Interviewer: The target is a SPOR domain-containing protein from Xanthomonas: MTDNTRYILQAGSFGASGDAESTKAKLAMMGLAARVESADISGKTVYRVRMGPYGSAGELAEAKQKLTGSGLPAIAIKAQ

The starting binder is a nanobody: QVQLVESGGGLVQAGGSLRLSCGASGTSIIFLSMGWYRQASGKQRELVASIINAFIIKYADSVKGRFTISRDNAKNTVYLQMNSLKPEDTAVYYCKAERQTYDSLPDYWGQGTQVTVSS

Where do they meet?

Designer: Numbering each chain sequentially, the binder's CDR2 loop lies against a helical face of the target, from Asp19 to Met30, and the loop around Leu72. CDR3 reaches the target's strands near Gln10, Ser13 and Ile41. All structures and binding outcomes here are computed, with no experiment behind them.

Interviewer: The first candidate makes two replacements, K58I and Q100E. Binder Lys58 forms a salt bridge with target Asp19, while Gln100 shares a backbone hydrogen bond with target Ser13 and touches Pro73. Does this hurt or help predicted binding?

Designer: It hurts badly, leaving no reliable pose. Isoleucine cannot form the salt bridge, though either replacement could be responsible.

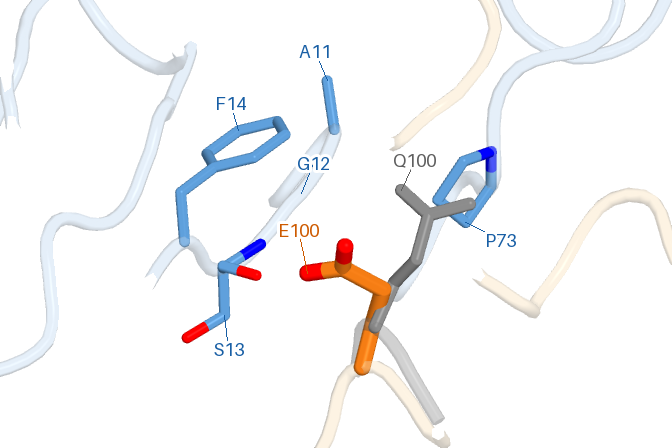
Q100E overlaid on the earlier pose near target Ser13 and Pro73, with the old side chain gray, the new one orange and target residues blue. These views use one predicted model apiece and draw its polar contacts as dashes; some don't hold up in repeat predictions, and the text doesn't count them.

Interviewer: Next come Y102V and P106N. Tyr102 grazes target Ser13 and Ile75, and Pro106 has no stable partner. Is this predicted to be a better binder?

Designer: Yes, and it becomes the baseline. Neither new residue makes steady contact, but binder Leu105 gains target Lys44, so CDR3 may settle differently.

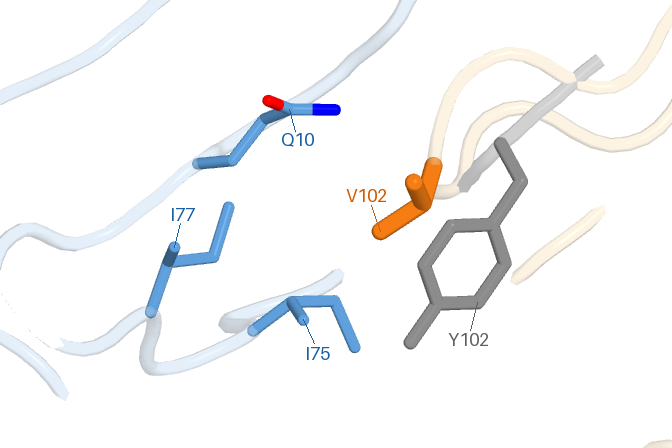
Y102V near target Gln10, Ile75 and Ile77.

Interviewer: Take Q100V, D103H and L105F. Gln100 bonds to target Ser13, Asp103 touches Ile41 and now pairs with Arg48, and Leu105 meets Ile41 and Lys44. Would the modelled grip loosen?

Designer: Yes. Val100 and Phe105 both reach target Val46, but the Ser13 hydrogen bond and Arg48 salt bridge disappear, as does binder Thr101's contact with Ile75. The new packing probably cannot repay those losses.

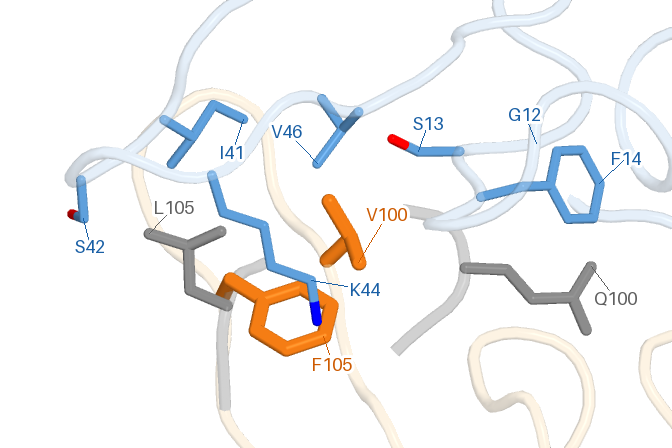
L105F and Q100V near target Ser13, Lys44 and Val46.

Interviewer: Ala54 rests against target Gly71, and Glu98 has no lasting contact. How does predicted affinity change with A54V and E98R?

Designer: It rises, and both enter the baseline. Val54 meets target Leu72 and Arg98 brushes Gly15, while binder Phe55 leaves Ser70. Valine's extra nonpolar surface may suit the leucine, but the credit cannot be divided.

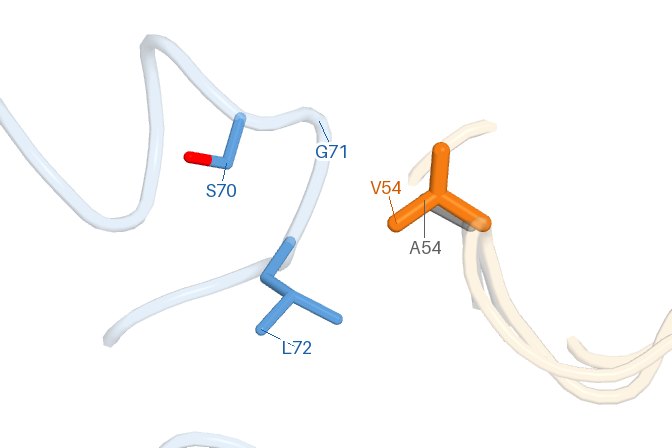
A54V beside target Ser70, Gly71 and Leu72.

Interviewer: Consider N53P with D103W. Asn53 hydrogen-bonds to target Thr23 and touches Leu72. Asp103 now bonds to Ser13 as well as meeting Ile41 and Arg48. Is less affinity retained in the model?

Designer: Yes, far less, with no dependable placement. Proline lacks the amide and tryptophan the charge, so both polar anchors are probably lost.

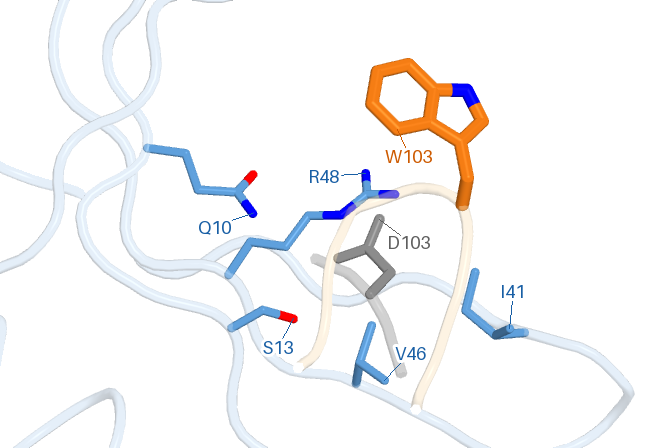
D103W overlaid on the earlier pose near target Ser13, Ile41 and Arg48.

Interviewer: N53Q, D103K and L105S alter those same positions plus Leu105, which lies against target Lys44 and Val46. Is affinity predicted to be lost or gained?

Designer: Lost, heavily, and the pose is uncertain. Lysine would bring positive charge toward target Arg48, and serine offers little packing, but the effects are entangled.

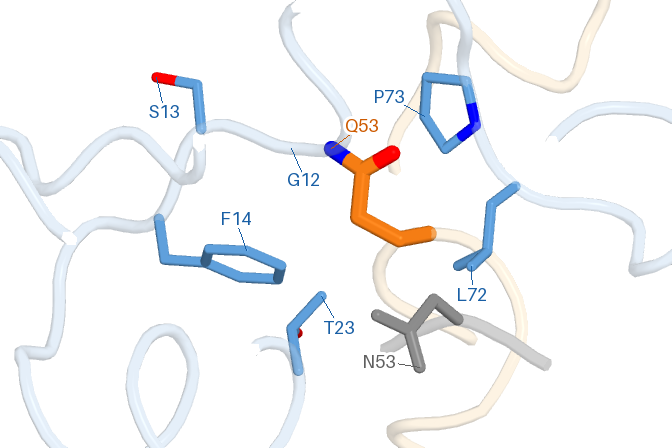
N53Q near target Phe14, Thr23 and Leu72.

Interviewer: What about N53A and D103N, at the residues bonding to target Thr23 and Arg48? Do they help or hurt in the prediction?

Designer: They hurt greatly, and no convincing complex emerges. Alanine's side chain cannot hydrogen-bond, and asparagine keeps aspartate's shape without its charge. Either could matter.

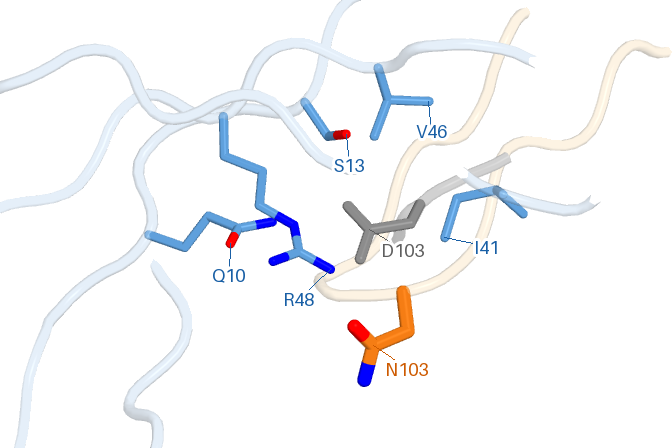
D103N overlaid on the earlier pose near target Ser13 and Arg48.

Interviewer: Now N53Q alone, at the contact with target Thr23 and Leu72. Does it make a better predicted binder?

Designer: No, a far worse one, without a trustworthy pose. Glutamine carries the same amide one carbon farther out, suggesting that reach matters as much as chemistry here.

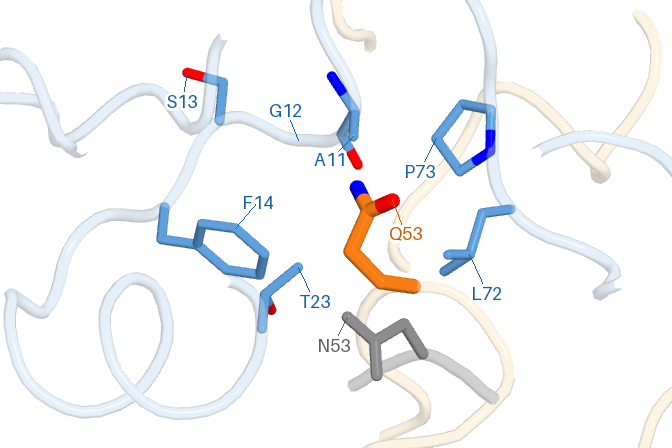
N53Q among target Phe14, Thr23, Leu72 and Pro73.

Interviewer: N53T and Q100L change the partners of target Thr23 and the Ser13 backbone. Would the computed grip loosen?

Designer: Yes, though a pose survives. Thr53 touches target Phe14 and Leu72, and Leu100 keeps the backbone bond while meeting Phe14 and Pro73. Both Thr53 and binder Phe55 miss Thr23, which may explain the decline.

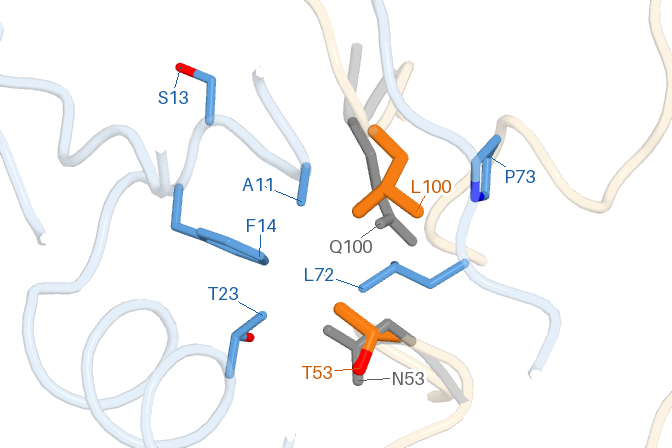
Q100L and N53T near target Ser13, Phe14, Thr23 and Leu72.

Interviewer: Ile56 sits against target Asp19 and Ser22, and Lys58 pairs with Asp19. What do I56Y and K58H do to predicted affinity?

Designer: It falls steeply, and the binder has no clear placement. Histidine is shorter than lysine and mostly neutral, while tyrosine may crowd the helix.

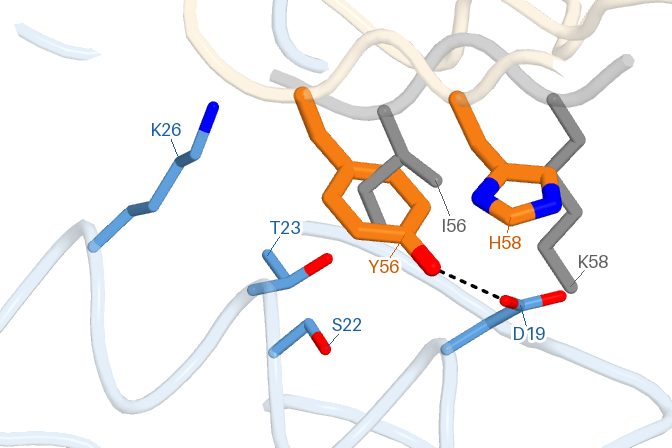
I56Y and K58H near target Asp19 and Ser22.

Interviewer: Phe55 covers target Thr23, Lys26, Leu27, Met30 and Leu72. Does F55M retain less predicted affinity?

Designer: Yes, much less. Methionine keeps Thr23, Lys26 and Leu72 but misses Leu27 and Met30, and binder Ile56 loses Asp19. This hydrophobic patch seems to need the ring's breadth, which a flexible chain cannot supply.

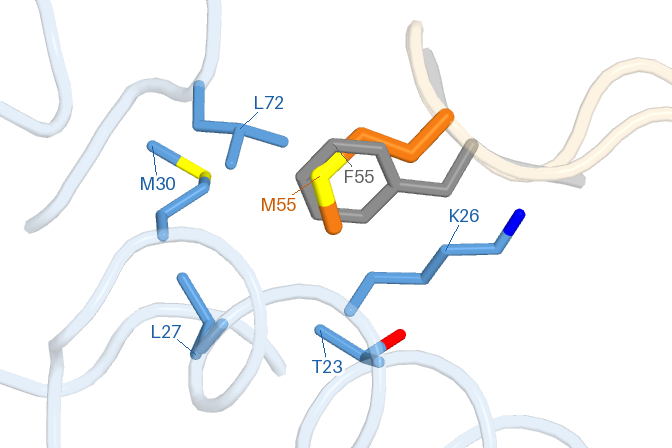
F55M among target Thr23, Lys26, Leu27, Met30 and Leu72.

Interviewer: K58I returns with T101W. Lys58 pairs with target Asp19, and Thr101 touches Pro73 and Ile75. Is that a predicted loss or gain?

Designer: A large loss, with the pose unresolved. Tryptophan may be too bulky. Every candidate replacing Lys58 has fared badly, though always alongside another change.

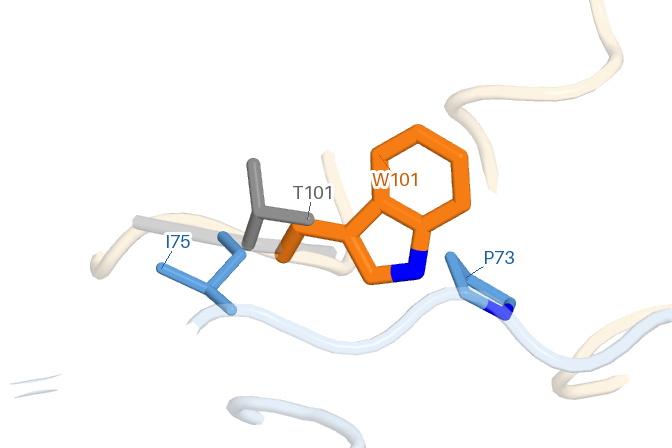
T101W beside target Pro73 and Ile75.

Interviewer: Arg99 has no steady partner, while Asp103 engages target Ser13, Ile41 and Arg48. Do R99Q and D103F help or hurt modelled binding?

Designer: They hurt severely, giving no credible pose. Losing aspartate's polar bonds is the likelier cause, although Arg99 could be supporting the loop.

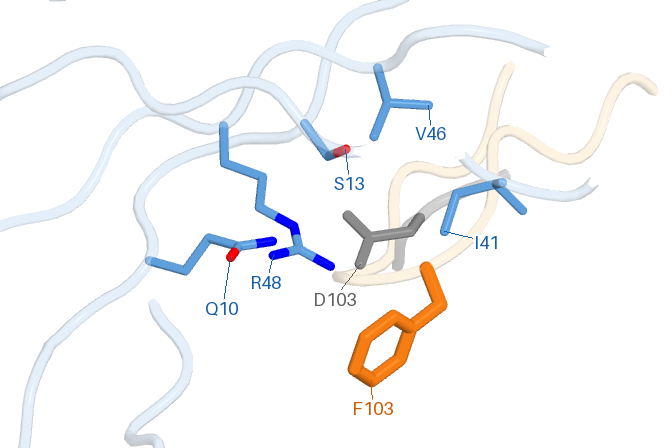
D103F overlaid on the earlier pose near target Ser13, Ile41 and Arg48.

Interviewer: N53S and F55N change the Thr23 hydrogen-bond partner and the ring over target Leu27 and Met30. Is the predicted binder better?

Designer: No, it is far worse and cannot be placed reliably. Serine may fall short of Thr23, and polar asparagine is a poor match for the hydrophobic patch.

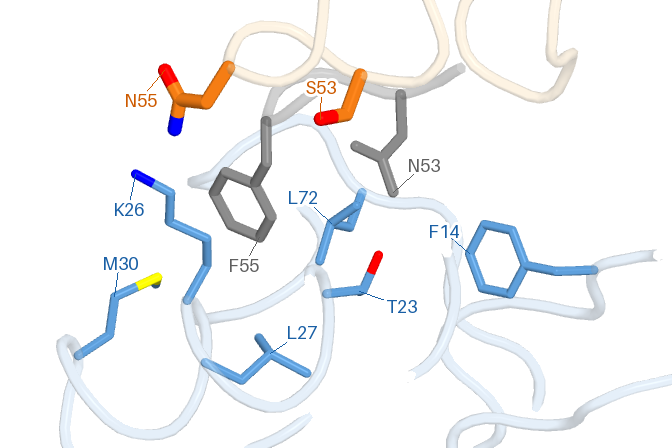
F55N and N53S overlaid on the earlier pose near target Thr23, Leu27 and Met30.

Interviewer: Q100N and D103S shorten residues that bond to target Ser13, with Asp103 also holding Arg48. Would the predicted grip loosen?

Designer: Yes, drastically, with no settled pose. A backbone bond need not depend on the side chain, so I suspect the missing salt bridge, though this pair cannot establish that.

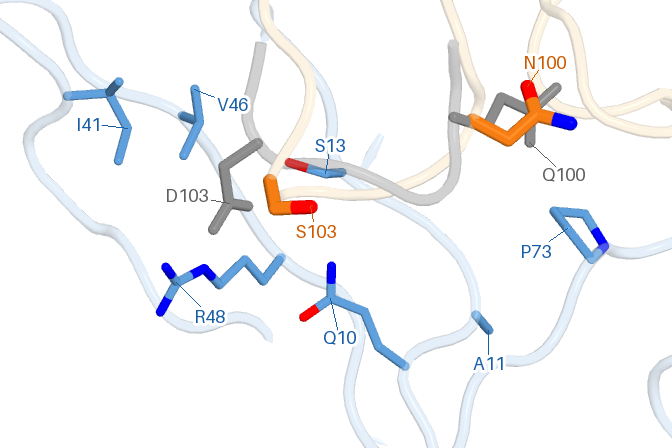
Q100N and D103S overlaid on the earlier pose near target Ser13 and Arg48.

Interviewer: T101G removes the side chain touching target Pro73 and Ile75. How does predicted affinity respond?

Designer: It rises, making this the baseline. Gly101 hydrogen-bonds through its backbone to target Gln10, although binder Phe31 loses Pro73. Glycine may let the loop approach the strand more comfortably.

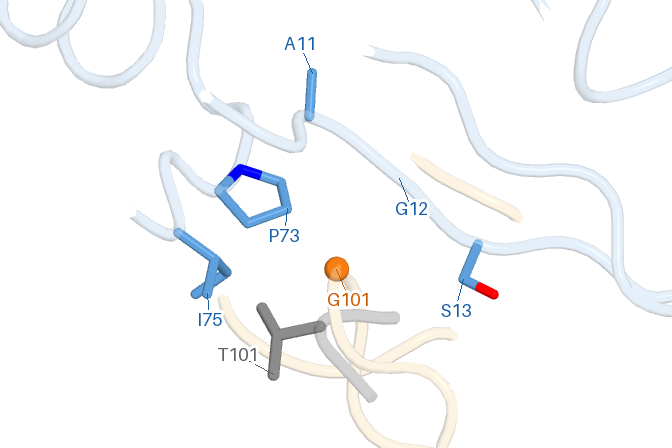
T101G near target Gly12, Pro73 and Ile75.

Interviewer: Now N53F, G101T and V102D. Asn53 bonds to target Thr23, Gly101 bonds to Gln10, and Val102 currently touches Ile75. Is less predicted affinity retained?

Designer: Yes, far less. Phe53 meets target Phe14, Leu72 and Pro73, Thr101 keeps the Gln10 bond, and Asp102 skims Gln10 and Ser13. Binder Gln100 gains bonds to Ser13, but Val54 loses Leu72. The missing Thr23 bond is a plausible cause.

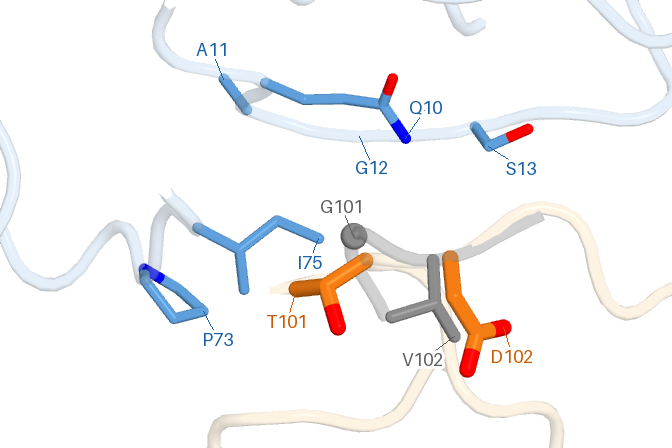
G101T and V102D near target Gln10, Ser13 and Pro73.

Interviewer: D103Y alone replaces the partner of target Ser13 and Arg48. Does the model show affinity lost or gained?

Designer: Lost. Tyrosine only brushes target Ile41, and both polar interactions vanish. Binder Val102 picks up a backbone bond to Arg48 and contact with Ile77, apparently too little to replace the charge pair.

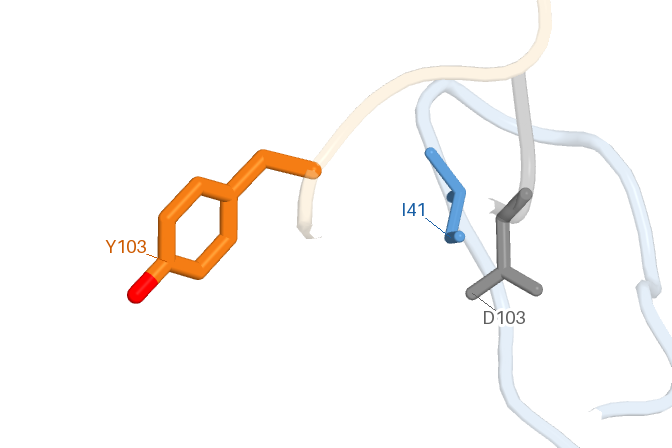
D103Y near target Ile41, with the old binder overlaid on the new pose.

Interviewer: Take I30V, G101N and V102D. Ile30 has no steady contact, Gly101 bonds to target Gln10, and Val102 touches Ile75. Do they help or hurt predicted binding?

Designer: They help, and all are kept. Asn101 hydrogen-bonds to target Gln10 and the Gly12 backbone and rests against Ile75. Val30 grazes Pro73, and Asp102 grazes Ser13. Binder Phe31 regains Pro73, and Gln100 regains its Ser13 backbone bond. Asparagine looks like the main contributor, but it is not isolated.

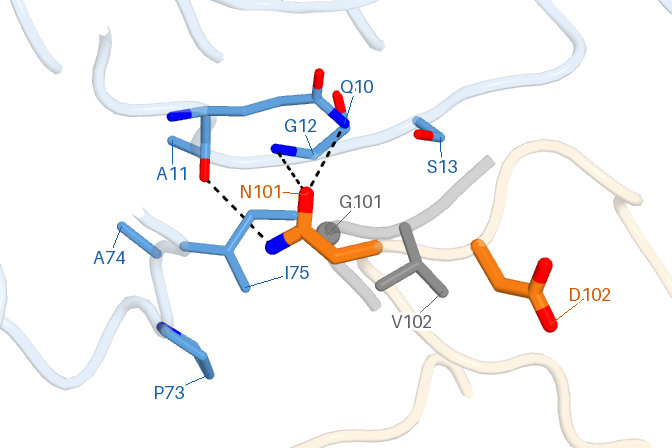
G101N and V102D near target Gln10, Gly12, Ser13 and Ile75.

Interviewer: Which design is best overall?

Designer: That last candidate, which carries I30V, A54V, E98R, T101N, Y102D and P106N relative to the start. It is predicted to bind far better, with a confidently modelled interface: QVQLVESGGGLVQAGGSLRLSCGASGTSIVFLSMGWYRQASGKQRELVASIINVFIIKYADSVKGRFTISRDNAKNTVYLQMNSLKPEDTAVYYCKARRQNDDSLNDYWGQGTQVTVSS

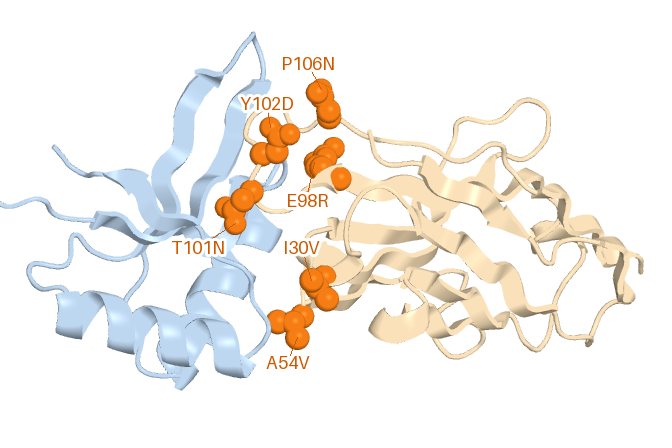
The final complex, with the target pale blue, the binder pale orange and side chains differing from the start as orange spheres.

Interviewer: What does this target want from a binder?

Designer: In CDR2, the predictions favor Asn53 for its reach to target Thr23, and the Phe55 ring over Leu27 and Met30. Single replacements support both. They also favor hydrophobic residues at binder positions 52, 54 and 56 and a positive Lys58 facing target Asp19, on less direct evidence.

In CDR3, they favor a negative Asp103 for target Arg48 and Ser13, a backbone at 100 that can bond to Ser13, and Leu105 against Lys44 and Val46. At 101, they favor glycine or asparagine bonding to target Gln10. They argue against lengthening Asn53, removing the Phe55 ring, or trading either salt bridge for bulk.